Nanobody mutations against a DUF771 domain-containing protein

The target was a DUF771 domain-containing protein from Dolosigranulum pigrum: MMQTLQVNIPVPSDMVLIKRVDYEAMLTRVEREKIWTMNDLEDITGRGQRWLKENILYVYRDELDLMQGGFVKFPEKRGEQWKFEARRMSDWLDVHLKEVM

The starting nanobody, numbered sequentially along its chain: QVQLVESGGGLVQAGGSLRLSCAASGSISNIIYMGWYRQAPGKQRELVATITSSGNTFYADSVKGRFTISRDNAKNTVYLQMNSLKPEDTAVYYCRHIIKREGGATNYWGQGTQVTVSS

All structures here were modeled, and the binding outcomes are predictions drawn from them rather than measurements.

1. The first trial changed N to G at position 30 (CDR1), F to T at 58 (CDR2) and A to P at 105 (CDR3). N30 had no steady partner, F58 lay against target Y58, and A105 grazed target Y60 and E99. Predicted binding was weaker, and the starting design stayed. No reliable pose emerged, though losing the aromatic ring at 58 was a plausible cost.

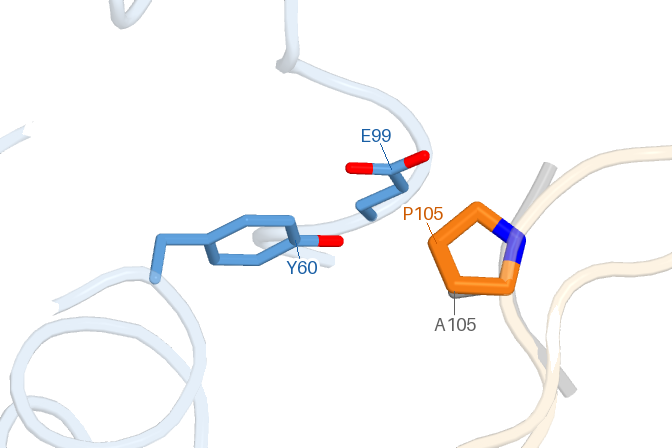
A to P at 105 near target Y60 and E99, overlaid on the earlier pose, with the old side chain gray, the new one orange and target residues blue. Here and below, any dashes link polar atoms that lie close in one sampled model; the description keeps to bonds found in a majority of the models.

2. Next came S to H at position 54 (CDR2), I to K at 98 (CDR3) and A to R at 105. S54 had hydrogen-bonded to target D62, and I98 had rested on target V59. The set was computed to be strongly unfavorable, with no dependable pose. Placing a charge against a hydrophobic valine may have contributed.

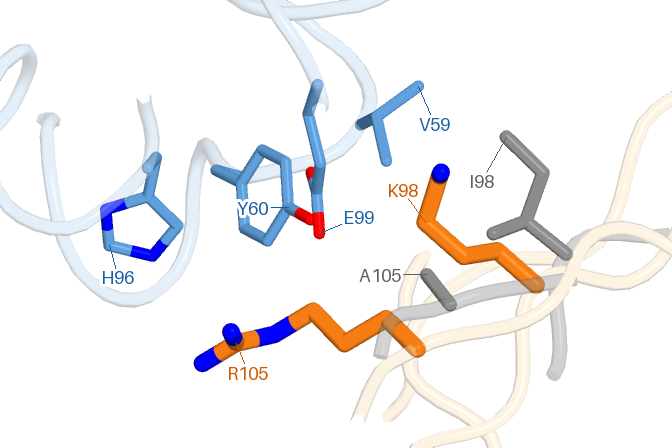
A to R at 105 and I to K at 98, with target V59, Y60, H96 and E99.

3. F to Y at position 58 added a hydroxyl to the ring lying against target Y58. This was predicted to boost binding and became the best design so far. The packing persisted without a new hydrogen bond, so the contacts left the gain unexplained.

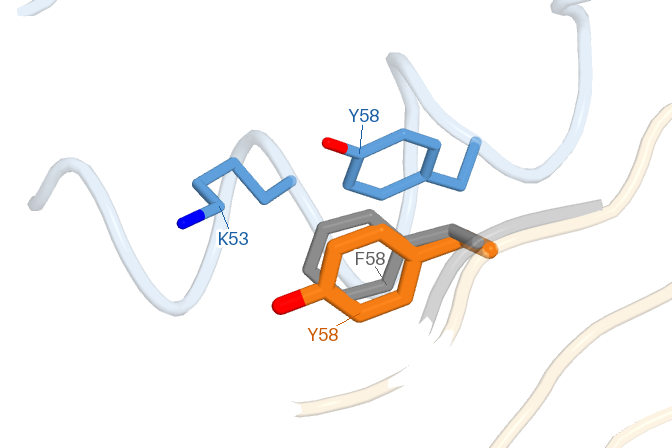
F to Y at 58, with target K53 and Y58.

4. This trial combined T to L at position 50 and N to D at 56, both in CDR2, with I to M at 98. T50 had brushed target Y58, N56 had lain against target R61 and hydrogen-bonded to D62 and Q68, and I98 had contacted V59. Predicted binding was much weaker, and the pose was uncertain. An aspartate beside target D62 could have been repelled.

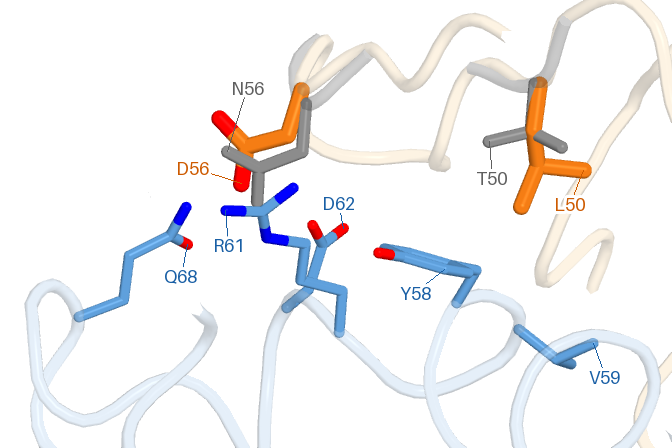
N to D at 56 and T to L at 50, overlaid on the earlier pose, with target Y58, V59, R61, D62 and Q68.

5. The mutations were S to Y at position 53 (CDR2), Y to G at 58 and A to I at 105. S53 had hydrogen-bonded to target D62, binder Y58 had met target Y58, and A105 had made only glancing contacts. Together they were predicted to diminish binding. I105 now leaned on target E99, but that apparently could not repay the lost bond to D62 and the missing ring at 58.

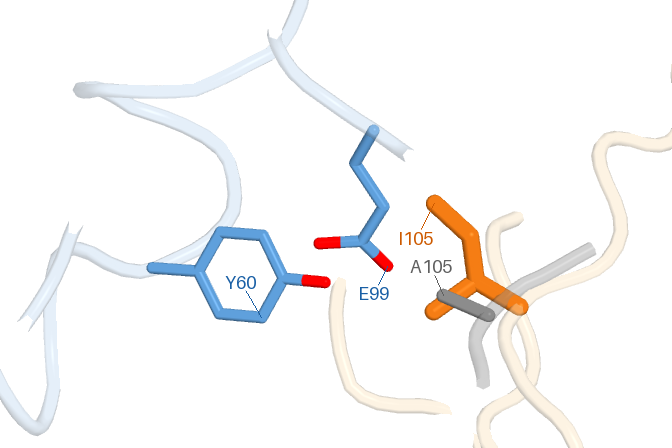
A to I at 105, with target Y60 and E99.

6. Here N went to H at position 56, T to Y at 57 (CDR2) and G to D at 104 (CDR3). N56 had engaged target R61, D62 and Q68, the T57 backbone had bonded to R61, and G104 had skimmed E99. The combination was computed to be very unfavorable. No trustworthy pose remained, though an acid near target E99 was one likely liability.

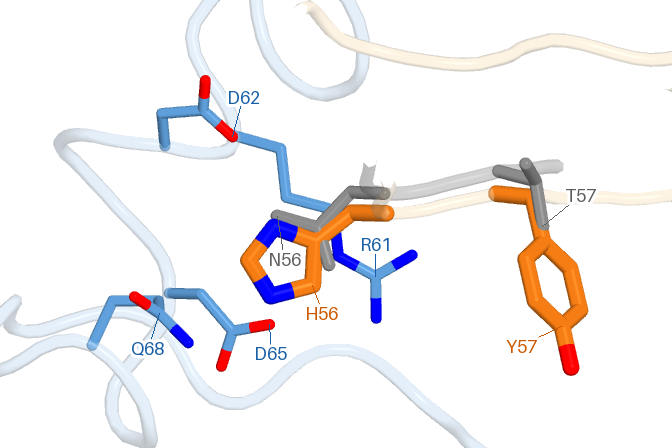
N to H at 56 and T to Y at 57, with target R61, D62, D65 and Q68.

7. A to H at position 105 alone enlarged a residue that had scarcely reached target Y60 and E99. Predicted binding was weaker. The histidine packed against Y60 and hydrogen-bonded to it, but binder I32 in CDR1 lost its hold on that ring, perhaps a poor exchange.

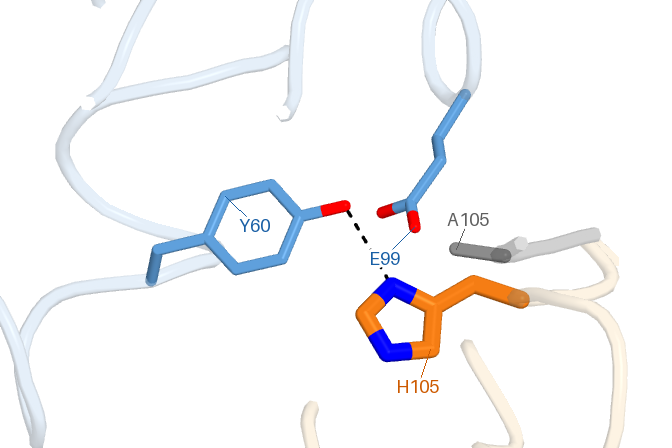
A to H at 105, with target Y60 and E99.

8. A to H at position 105 returned, alongside Y to N at 33 (CDR1) and N to Y at 56. Y33 had covered target Y58 and V59, while N56 had touched R61, D62 and Q68. The trio was predicted to boost binding greatly and became the best design so far. N33 bonded to the backbone of target V59, and Y56 lay against R61 and Q68, hydrogen-bonding to the latter. H105 now packed against target Y60, H96 and E99 and bonded to E63, H96 and E99, while the framework released target R50. Since H105 alone had been unfavorable, its partners probably let the nanobody settle where the histidine fitted.

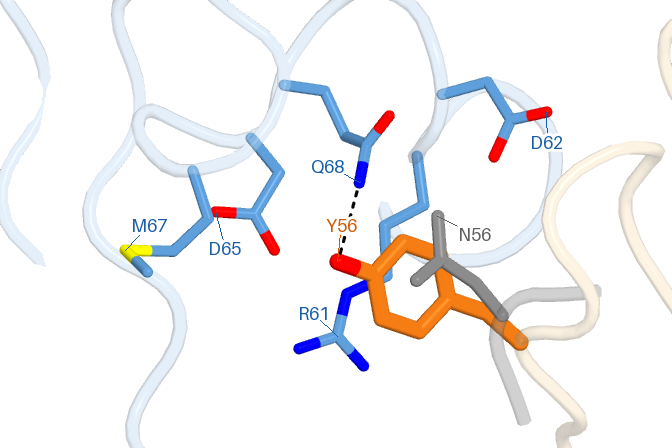
N to Y at 56, with target R61, D62, D65, M67 and Q68.

9. This trial made S to K at position 53, G to H at 104 and N to Q at 107 (CDR3). S53 had held target D62 through its backbone, and the other two had only grazed the helix around target E99. Predicted binding was stronger, and all three were carried forward. Binder K53 kept the backbone bond, Q107 stayed peripheral, and S54 lost a bond to target Q68. H104 gained a hydrogen bond to E99, a plausible but untested source of the gain.

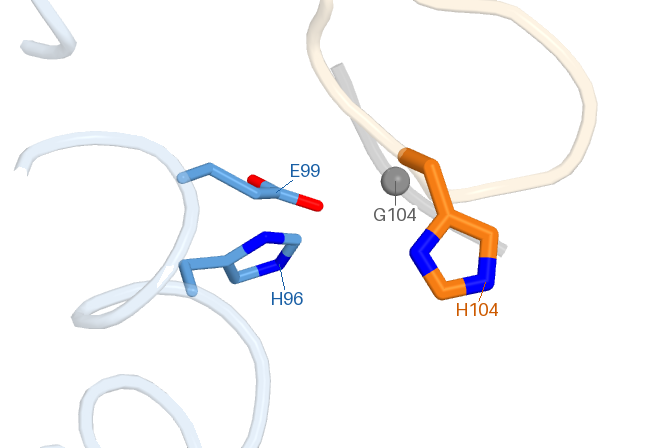
G to H at 104, with target H96 and E99.

10. Three CDR2 residues changed: T to S at position 52, Y to L at 56 and Y to R at 58. T52 had bonded to target D62, Y56 had covered R61 and Q68, and binder Y58 had rested on target E54 and Y58. Predicted binding was far weaker, without a credible pose. Removing both rings probably sacrificed too much packing.

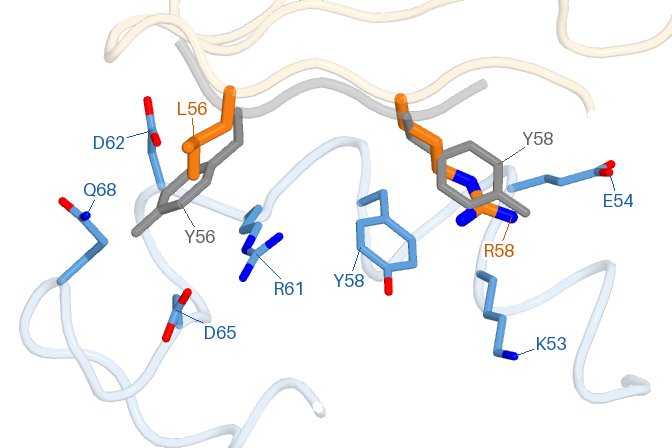
Y to L at 56 and Y to R at 58, with target E54, Y58, R61 and Q68 among the neighbors.

11. Then came T to F at position 50, Y to K at 56 and R to M at 96 (CDR3). T50 and R96 had lightly touched target V59, and Y56 had lain on R61 and Q68. These were predicted to diminish binding sharply. The pose was unresolved, but crowding at 50 and a lysine facing target R61 were reasonable suspects.

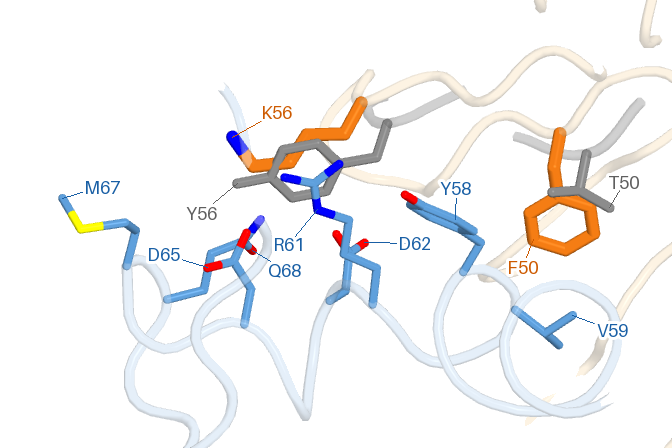
Y to K at 56 and T to F at 50, with target Y58, V59, R61 and Q68 among the neighbors.

12. The mutations were K to M at position 53, Y to W at 58 and G to Y at 103 (CDR3). Binder K53 had bonded to target D62 through its backbone, binder Y58 had contacted target E54 and Y58, and G103 had skimmed H96. The result was computed to be unfavorable. M53 and W58 preserved their contacts, but H104 lost its bond to target E99 and H105 its packing there, suggesting that bulk at 103 disturbed the loop.

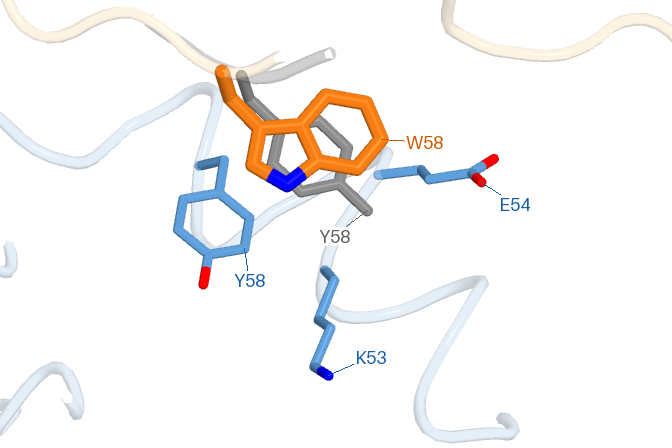
Y to W at 58, with target K53, E54 and Y58.

13. This trial made N to D at position 33, Y to I at 56 and H to P at 105. The old residues had hydrogen-bonded to target V59, to Q68, and to E63, H96 and E99, respectively. Predicted binding was much weaker, and the pose shifted. Each replacement kept some packing but none of those bonds. Proline, lacking both a polar side chain and a backbone NH, seemed especially ill-suited to replace H105.

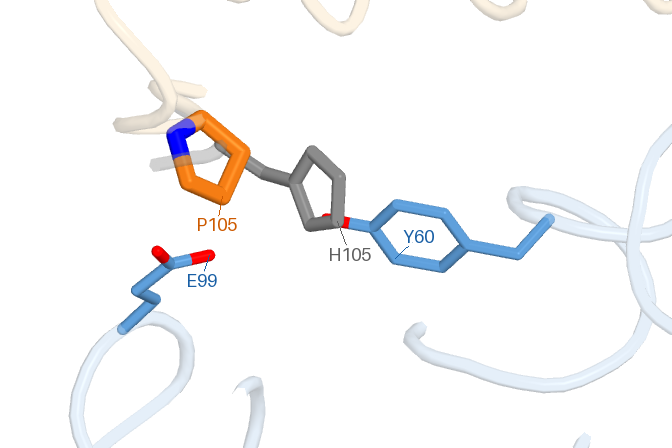
H to P at 105, with the old binder overlaid on the new pose near target Y60 and E99.

14. Here S went to R at position 54, Y to E at 58 and I to A at 98. S54 had bonded to target D62, binder Y58 had packed against target E54 and Y58, and I98 had by now settled on Y60. The set was computed to be strongly unfavorable. R54 reached target Q68 and E58 formed a salt bridge with R61, but the nanobody moved, A98 fell short of Y60, and both CDR3 histidines lost side-chain bonds to E99. The new polar contacts apparently could not compensate.

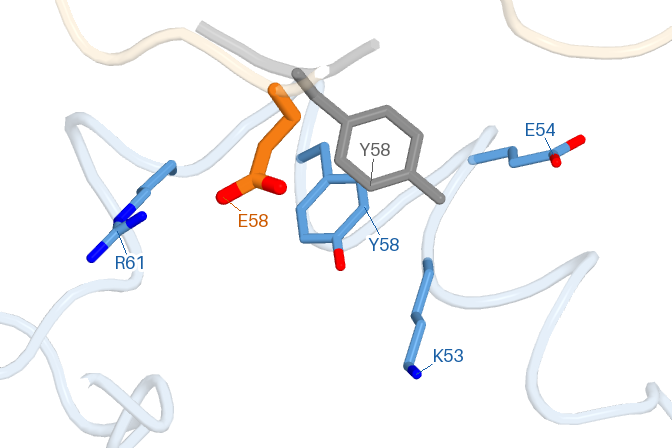
Y to E at 58, with target K53, E54, Y58 and R61.

15. Next were N to L at position 33, T to Q at 52 and G to S at 103. N33 had bonded to the backbone of target V59, T52 had bonded to D62, and G103 had brushed H96. They were predicted to diminish binding. L33 only packed against V59, while Q52 bonded to the target backbone at Y58, V59, R61 and D62. The longer glutamine may have nudged the interface, since binder Y58 left target E54 and H104 lost its bond to E99.

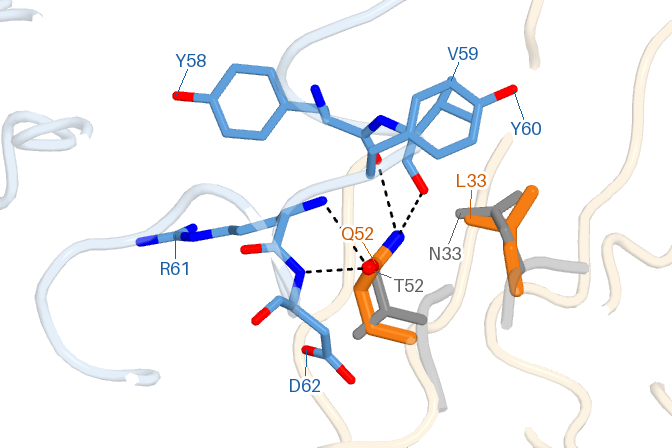
T to Q at 52 and N to L at 33, with target Y58 through D62.

16. This trial combined T to Y at position 50, I to V at 98 and G to Q at 103. I98 had rested on target Y60, T50 had grazed Y58 and V59, and G103 had grazed H96. Predicted binding was far weaker. V98 still reached Y60, and Y50 added packing against target E54, Y58 and V59 plus a bond to the E54 backbone. These contacts did not explain the loss, although every trial enlarging position 50 had fared poorly.

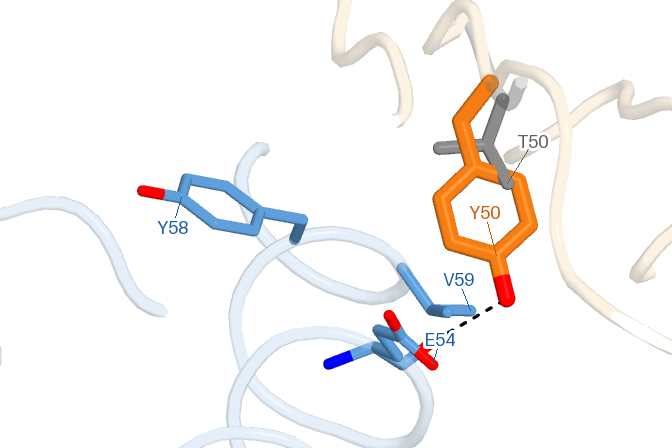
T to Y at 50, with target E54, Y58 and V59.

17. The mutations were S to G at position 54, Y to K at 56 and Y to W at 58. The old residues had engaged target D62, R61 and Q68, and E54 and Y58, respectively. The combination was computed to be unfavorable. G54 kept only the backbone bond, W58 missed E54, and K56 left Q68 and sat near the like charge of R61. These costs seemingly outweighed a new salt bridge between framework E46 and target R50.

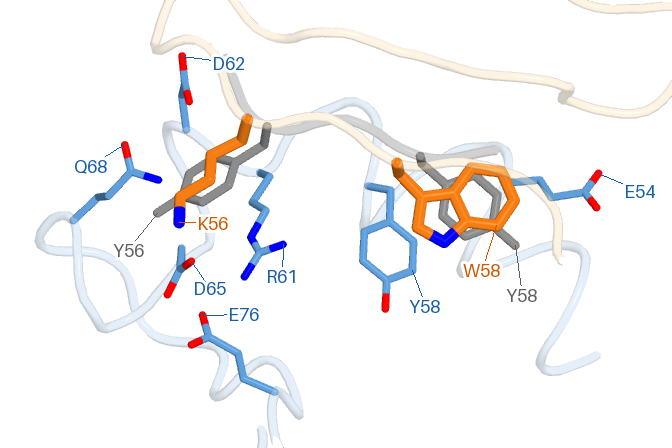
Y to K at 56 and Y to W at 58, with target E54, Y58, R61 and Q68 among the neighbors.

18. N to D at position 33 was tried alone, replacing the amide that had bonded to the backbone of target V59. Predicted binding was essentially unchanged, and N33 was retained. D33 kept the packing without the bond, suggesting that the bond mattered little and that the loss in trial 13 arose mainly at 56, 105 or both.

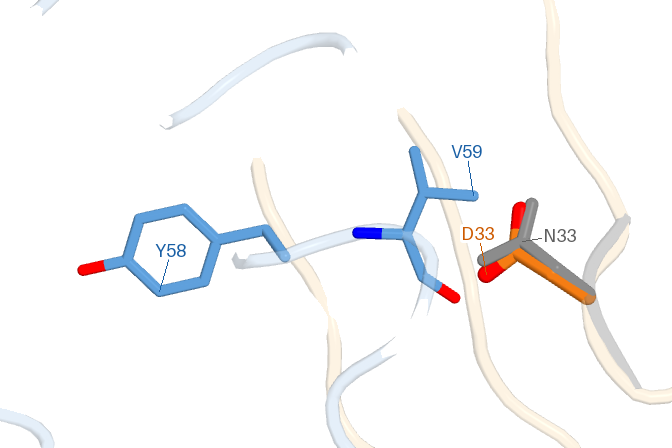
N to D at 33, with target Y58 and V59.

The best design overall came from trial 9 and included the mutations of trials 3 and 8. Its modeled interface was confident, and its predicted binding was much stronger than at the start: QVQLVESGGGLVQAGGSLRLSCAASGSISNIINMGWYRQAPGKQRELVATITKSGYTYYADSVKGRFTISRDNAKNTVYLQMNSLKPEDTAVYYCRHIIKREGHHTQYWGQGTQVTVSS

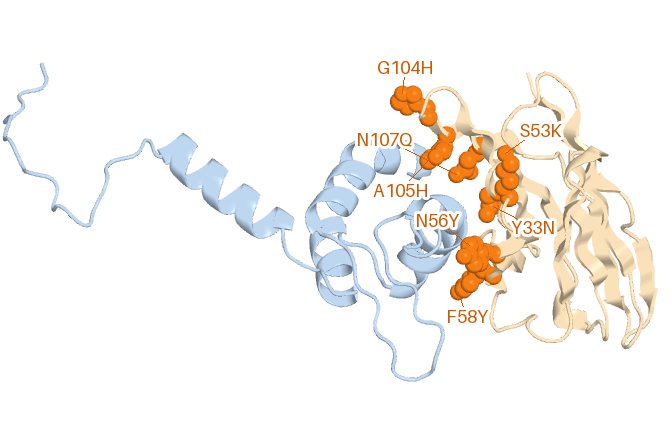
The final complex, with the target pale blue, the binder pale orange and the side chains that differ from the start as orange spheres.

The predictions favored a binder that covered the target's helical stretch from E54 to E63 and reached both Q68 and the helix bearing H96 and E99. In CDR2, they favored tyrosine at 58 against target E54 and Y58, tyrosine at 56 against R61 and Q68, and small hydroxyl side chains at 52 and 54 for D62. Hydrophobic I32 and I98 suited target Y60, while either asparagine or aspartate at 33 served against V59. In CDR3, histidines at 104 and 105 supplied hydrogen bonds to target E99, and K100 paired with E63, although H105 was favored only alongside the changes at 33 and 56.

The predictions argued against bulk at 50 or 103, charge at 56, replacing either CDR2 tyrosine or I98, and proline at 105. Most of those changes were tested only in combination, so their individual costs remained uncertain. Added contacts were often not enough when those already holding target D62, Y60 or E99 gave way.